# Point mutations in a nanobody directed at a Sutcliffiella helix-turn-helix regulator

Target, a helix-turn-helix transcriptional regulator from Sutcliffiella (possibly one domain of it): MPIKGFTCNLRLMFAEEKMKSPNFTQGKFAKRIGLSTTALSALVTERSLPSFEVAYSIAKELNRPIERIWVKFDDRVEVKESDRV

Starting nanobody (VHH): QVQLVESGGGLVQAGGSLRLSCAASGSISSIIYMGWYRQAPGKERELVAAIILETGREYYADSVKGRFTISRDNAKNTVYLQMNSLKPEDTAVYYCAAFDTEIDYLYWGQGTQVTVSS

Modelled complex:
Amino acid sequence: MPIKGFTCNLRLMFAEEKMKSPNFTQGKFAKRIGLSTTALSALVTERSLPSFEVAYSIAKELNRPIERIWVKFDDRVEVKESDRV
Amino acid sequence: QVQLVESGGGLVQAGGSLRLSCAASGSISSIIYMGWYRQAPGKERELVAAIILETGREYYADSVKGRFTISRDNAKNTVYLQMNSLKPEDTAVYYCAAFDTEIDYLYWGQGTQVTVSS
């Protein structure tokens, strides 16, 4: 379920990281940016949206723009089928 | 759990072809990518090719681009690696891998030996 019309690409982006570096884990990523594994899991599973500080840290660590990680769709464009939190 | 079964390895002359298969079974609904890694004696395991199941996007190591092709069947449970123009340096154990991002776990097959003779 998208929160406030955002879809989150962290699952895909972490898959790409894992693909390149099999030693990559979400837990190690969370530790590097000072986020709990529970908080990161909530973002990955779309159960929450990040604060700006958290979004900035994630985007910087991944070297990806925030708007490519969290993508907002307007009402005129078909949005992916999503559940509600 | 996910189980991965590789097949198709063997001995082939340089310039030849082989096709590897990897069948996934078990709790596969949360698998986000499947792919192939290889490990030659004395070397680290390295990515060969991978495919994101959701998008179909393919990734290849530079050393195999143009010679190897990853694909999957429509059922999304089996991936293939078509290996053409094989070289002796492609000799390695090839491992199928599948990544479950829900539990942050990379499953590995037992590996299949590919040996390319000159």

The site comprises target residues R11, L12, A15, E16, K18, M19, Q26 and G27 in helices, and P22, F24 and T25 in loops. The starting nanobody meets it with all three CDRs and part of the framework. Numbering is sequential along each chain and follows no antibody scheme.

All structures and effects described here are computed predictions, unverified by measurement. Each mutant is built on and compared with the working design, the best sequence up to that point.

## 1. Y59I

In silico, the affinity of the Y59I mutant declines relative to the working design, here the starting nanobody. Y59, in CDR2, hydrogen-bonds to target E16 and packs against E16 and M19. With isoleucine, the model finds no reliable binding mode. The shorter, branched side chain has neither a ring nor a hydroxyl, and probably cannot replace these interactions.

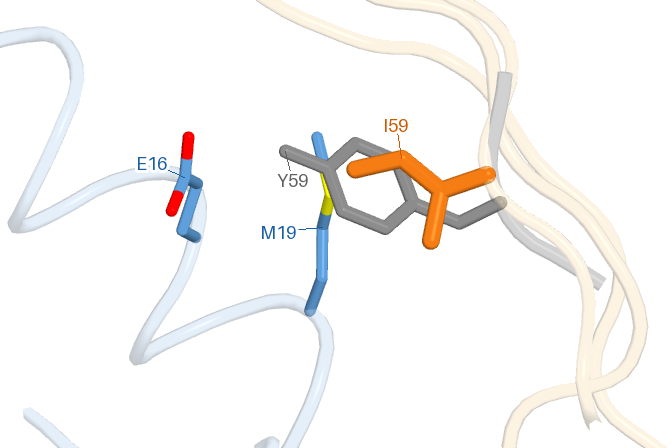
Y59I beside target E16 and M19, with the old side chain in gray, the new one in orange and target residues in blue. Throughout, dashed lines are the polar contacts of just the one model drawn; only those that persist from model to model count as bonds in the text.

## 2. F99M

The computed verdict on F99M is strongly detrimental. F99, in CDR3, rests against target A15 and K18, and the mutant cannot be placed on the target with confidence. Methionine is also hydrophobic, so the loss suggests a need for the rigid, flat surface of a ring.

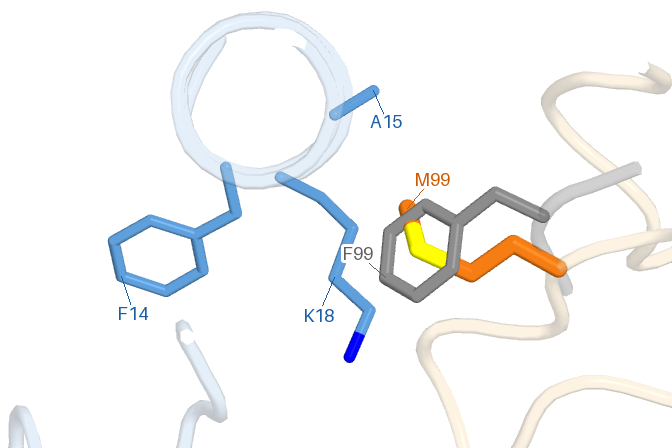
F99M with target F14, A15 and K18.

## 3. D104L

D104L yields a binder predicted to grip the target far less firmly than the working design. D104, in CDR3, packs against target T25 and Q26 and hydrogen-bonds to the Q26 backbone. The mutant has no well-defined complex. Leucine is similar in size but cannot hydrogen-bond through its side chain, which likely matters against this polar stretch.

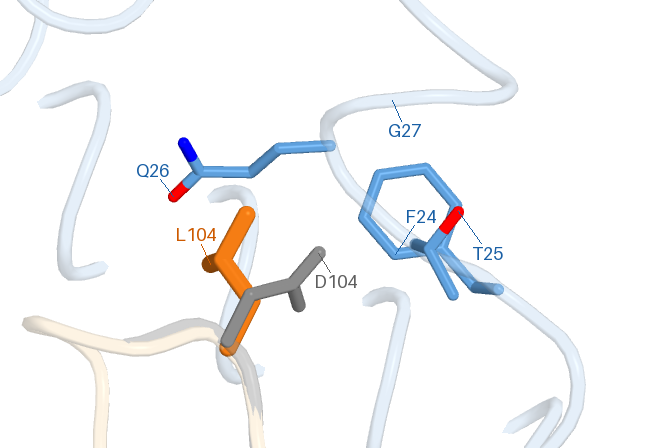
D104L, overlaid on the earlier design's pose, with target F24, T25, Q26 and G27.

## 4. I32K

Modelled affinity falls sharply with I32K. I32, in CDR1, lies against target R11 and A15, whereas the lysine mutant gives no trustworthy arrangement. A plausible cause is that lysine brings a positive charge close to R11 while giving up a compact hydrophobic contact.

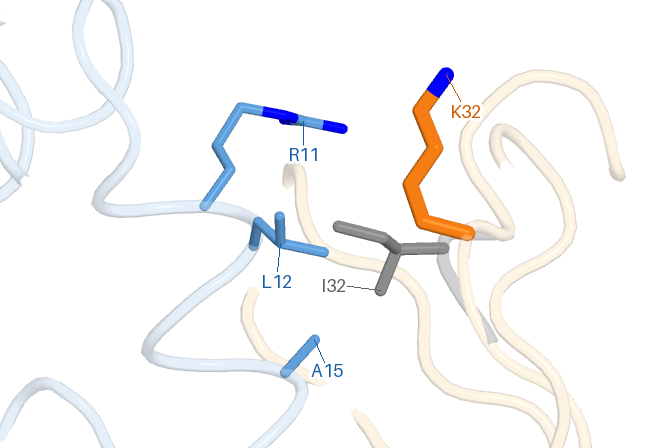
I32K, overlaid on the earlier design's pose, with target R11, L12 and A15.

## 5. S30R

Evaluated computationally, S30R is inconsequential, and the working design keeps its serine. Neither serine nor arginine at this CDR1 position makes a persistent contact with the target. Distance from the interface probably explains why so large a change in size and charge is tolerated.

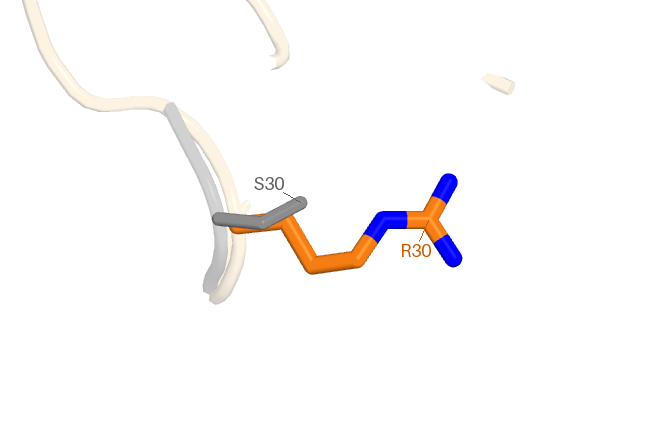
S30R, with no target residue near enough to be drawn.

## 6. A50I

A50I gives a nanobody expected to hold the target much more weakly than the working design does. A50, in CDR2, touches target M19, which is also contacted by binder Y33, L47, I52 and Y59. No convincing complex emerges with isoleucine. The methyl group of alanine may be all that fits in this crowded space.

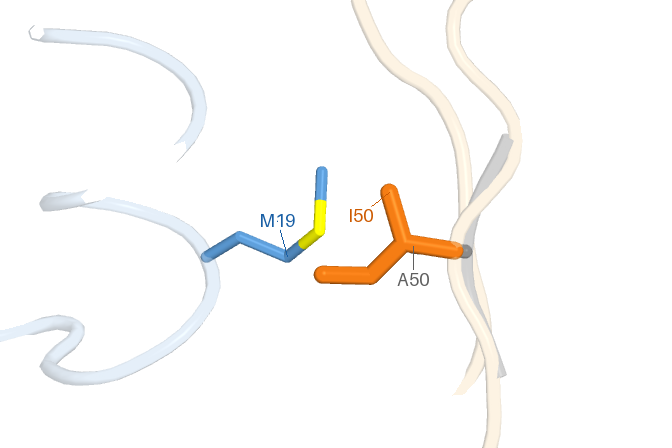
A50I, overlaid on the earlier design's pose, with target M19.

## 7. Y33M

In silico, Y33M lowers affinity relative to the working design. Y33, in CDR1, spans target A15, K18 and M19, but methionine retains only the M19 contact. The hydrogen bond from framework Y37 to the target M19 backbone also disappears. A broad ring seems to cover this helix face, and perhaps steady neighboring contacts, better than a slender chain.

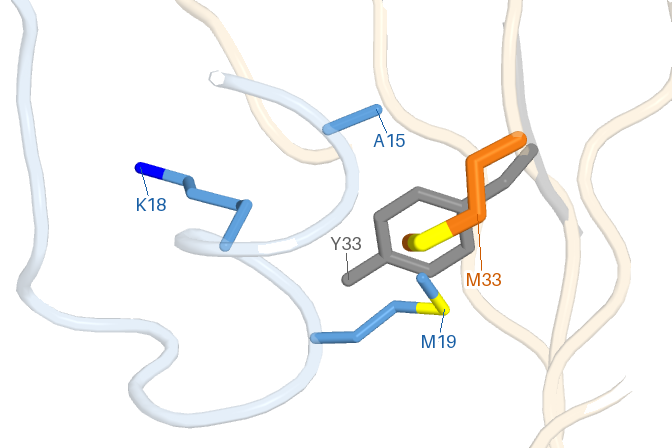
Y33M with target A15, K18 and M19.

## 8. T101D

The predicted effect of T101D is beneficial, and this mutant becomes the working design. T101, in CDR3, hydrogen-bonds to target Q26, whereas D101 forms a salt bridge with target R11. The gain may come from this change of partner, since a carboxylate is well suited to the arginine's guanidinium group.

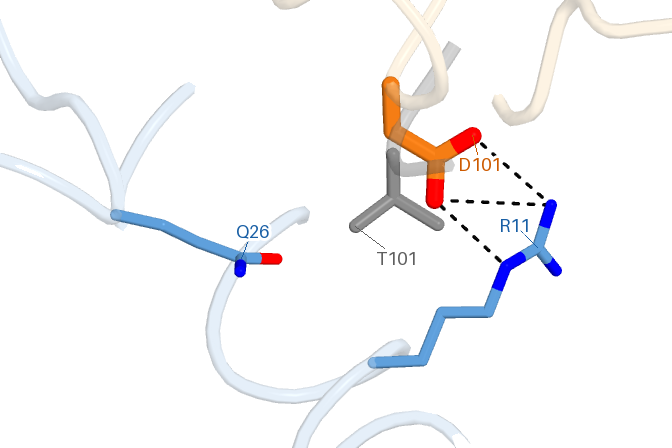
T101D with target R11 and Q26.

## 9. E54D

E54D yields a binder predicted to grip the target about as firmly as the working design, which now carries T101D. Both glutamate and aspartate at this CDR2 position only graze target R11. Shortening a peripheral side chain while keeping its charge apparently changes little, and the mutation is not retained.

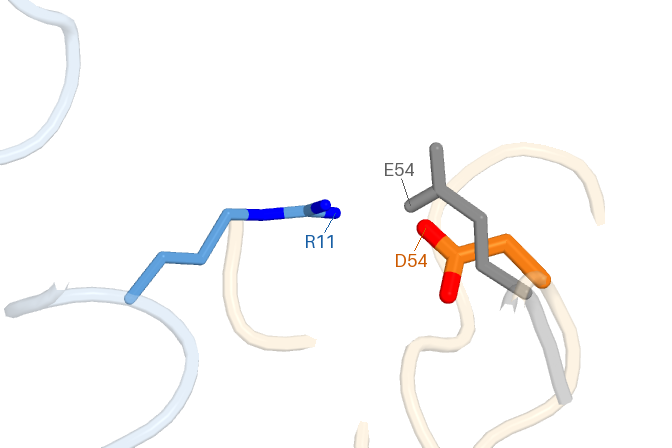
E54D with target R11.

## 10. F99M with D101 present

Computed affinity drops steeply when F99M is made in the T101D background. Here F99 packs against target K18, and methionine again leaves the binding mode unresolved. The nearby salt bridge evidently does not compensate, which strengthens the inference that the ring is needed, whether for contact or for shaping CDR3.

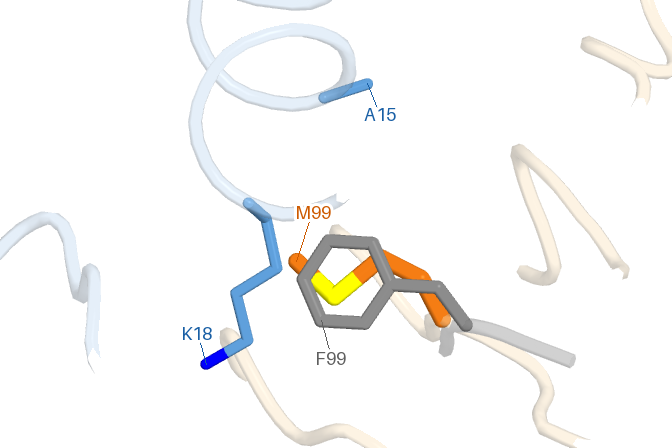
F99M in the T101D background, with target A15 and K18.

## 11. D101Q

The model finds D101Q essentially neutral, so D101 stays. In place of the salt bridge to target R11, glutamine packs against R11 and hydrogen-bonds to its backbone, while binder I52 loses contact with target L12. A negative charge thus appears dispensable at position 101. What aspartate and glutamine share, and the original threonine lacks, is engagement of R11.

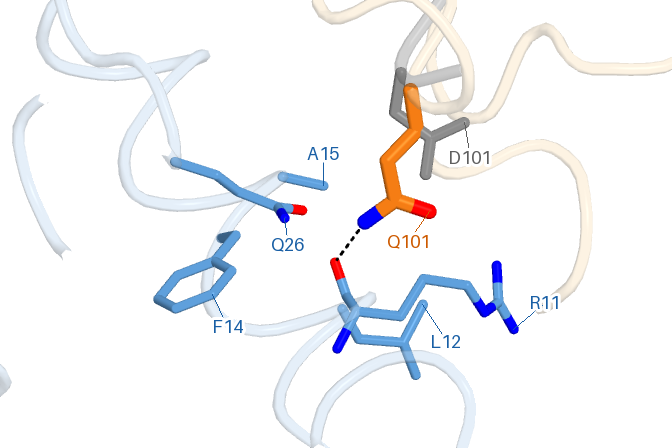
D101Q with target R11, L12, F14, A15 and Q26.

## 12. Y33R

Y33R produces a binder whose predicted hold on the target is far weaker than that of the working design. In this background Y33 packs against target M19, and with arginine the model settles on no credible complex. The mutation removes an aromatic ring and probably puts a positive charge on a largely nonpolar patch flanked by target R11 and K18.

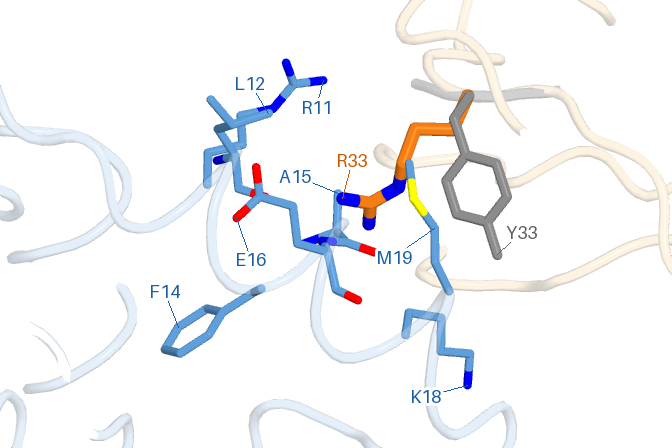
Y33R, overlaid on the earlier design's pose, with target residues including R11, A15, K18 and M19.

## 13. Y59L

In silico, the affinity of the Y59L mutant falls far below that of the working design. Leucine still packs against target M19 and now touches target K20, but the tyrosine's hydrogen bond and packing with target E16 are gone. Together with Y59I, this suggests that aliphatic bulk cannot stand in for a side chain that engages both E16 and M19.

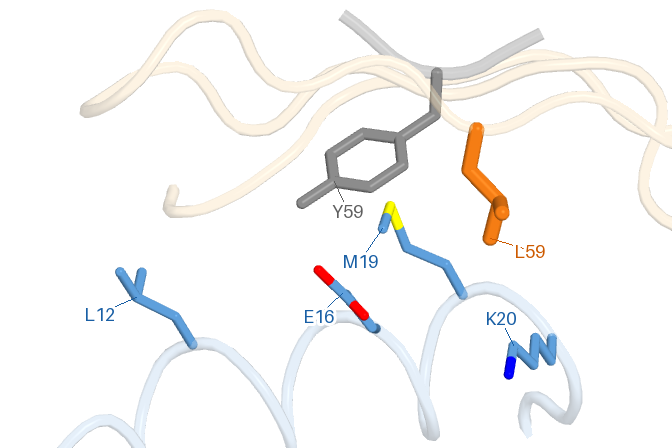
Y59L with target L12, E16, M19 and K20.

## 14. Y33F

The computed verdict on Y33F is favorable, and it joins T101D in the working design. Where Y33 contacts only target M19 in this background, F33 packs against A15, K18 and M19. Phenylalanine keeps the ring that methionine and arginine lack, and removing the hydroxyl may let it sit more closely against the nonpolar parts of the helix.

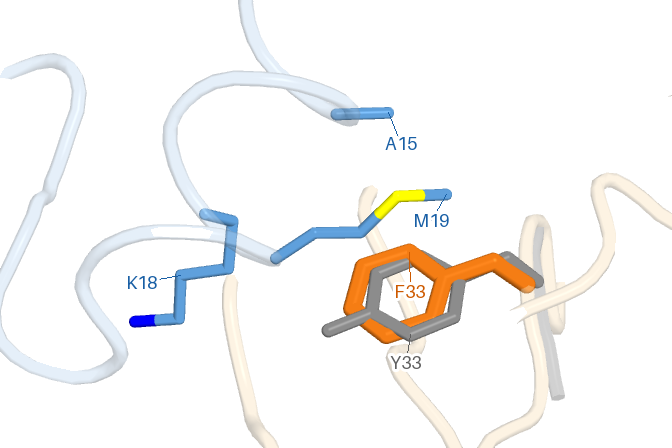
Y33F with target A15, K18 and M19.

## 15. A50E

A50E yields a binder expected to grip the target far less firmly than the working design. The contact between A50 and target M19 gives way to a complex that cannot be modelled reliably. Since isoleucine and glutamate both fare badly despite opposite polarity, size is the likely common problem, and burying a charge may add to it.

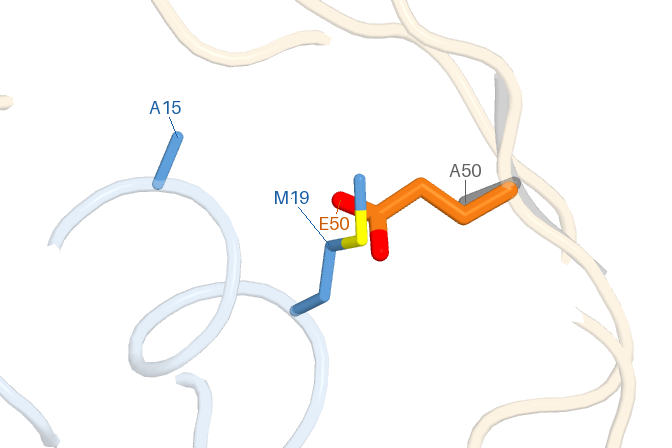
A50E, overlaid on the earlier design's pose, with target A15 and M19.

## 16. I32Y

Predicted affinity improves with I32Y, which is carried forward. Tyrosine packs against target R11 and A15, as isoleucine does, while a salt bridge that binder E54 makes with R11 in the preceding design is lost. The contacts alone therefore do not explain the gain. One possibility is that an uncharged ring lies favorably against the arginine, where lysine would be repelled.

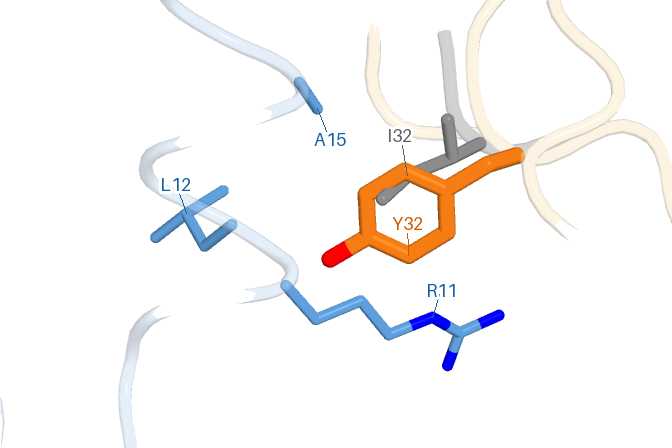
I32Y with target R11, L12 and A15.

## Final design

The best design carries I32Y, Y33F and T101D. It is predicted to bind far better than the starting nanobody, and its interface is modelled with confidence.

Final sequence: QVQLVESGGGLVQAGGSLRLSCAASGSISSIYFMGWYRQAPGKERELVAAIILETGREYYADSVKGRFTISRDNAKNTVYLQMNSLKPEDTAVYYCAAFDDEIDYLYWGQGTQVTVSS

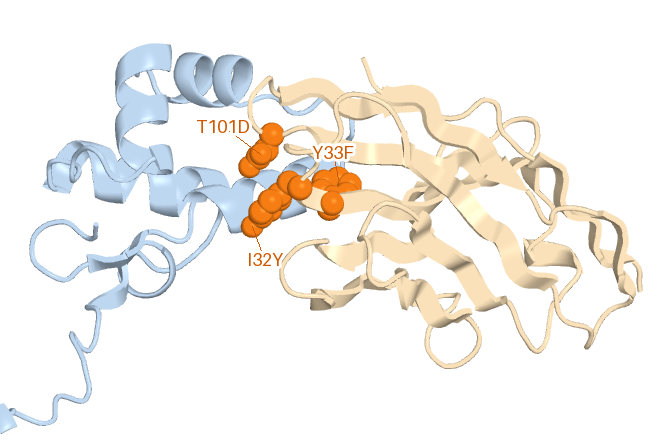
The final complex, with the target in pale blue, the binder in pale orange and the side chains that differ from the start as orange spheres.

## What the predictions favor against this target

The center of the site is the helix face bearing target A15, K18 and M19. The predictions favor aromatic binder residues here: phenylalanine at 33 across this face, phenylalanine at 99 against K18, and tyrosine at 59 against M19 with a hydrogen bond to E16. Binder position 50, next to M19, is best kept as small as alanine.

Around this center, the model favors polar and aromatic partners for the target's charged residues. Target R11 is met by tyrosine at binder position 32 and by aspartate at 101, where glutamine serves about equally well. Binder D104 hydrogen-bonds to the target Q26 backbone and, in the final design, forms a salt bridge with K18. Other contacts are present but untested by mutation: binder R57 pairs with target E16, I52 packs against L12, Y37 hydrogen-bonds to the M19 backbone, and Y37, L106 and W108 surround P22.

The changes at binder positions 30 and 54 make little predicted difference. The predictions argue against positive charge at 32 or 33, larger side chains at 50, a hydrophobic replacement for D104, and loss of the ring at 33, 59 or 99.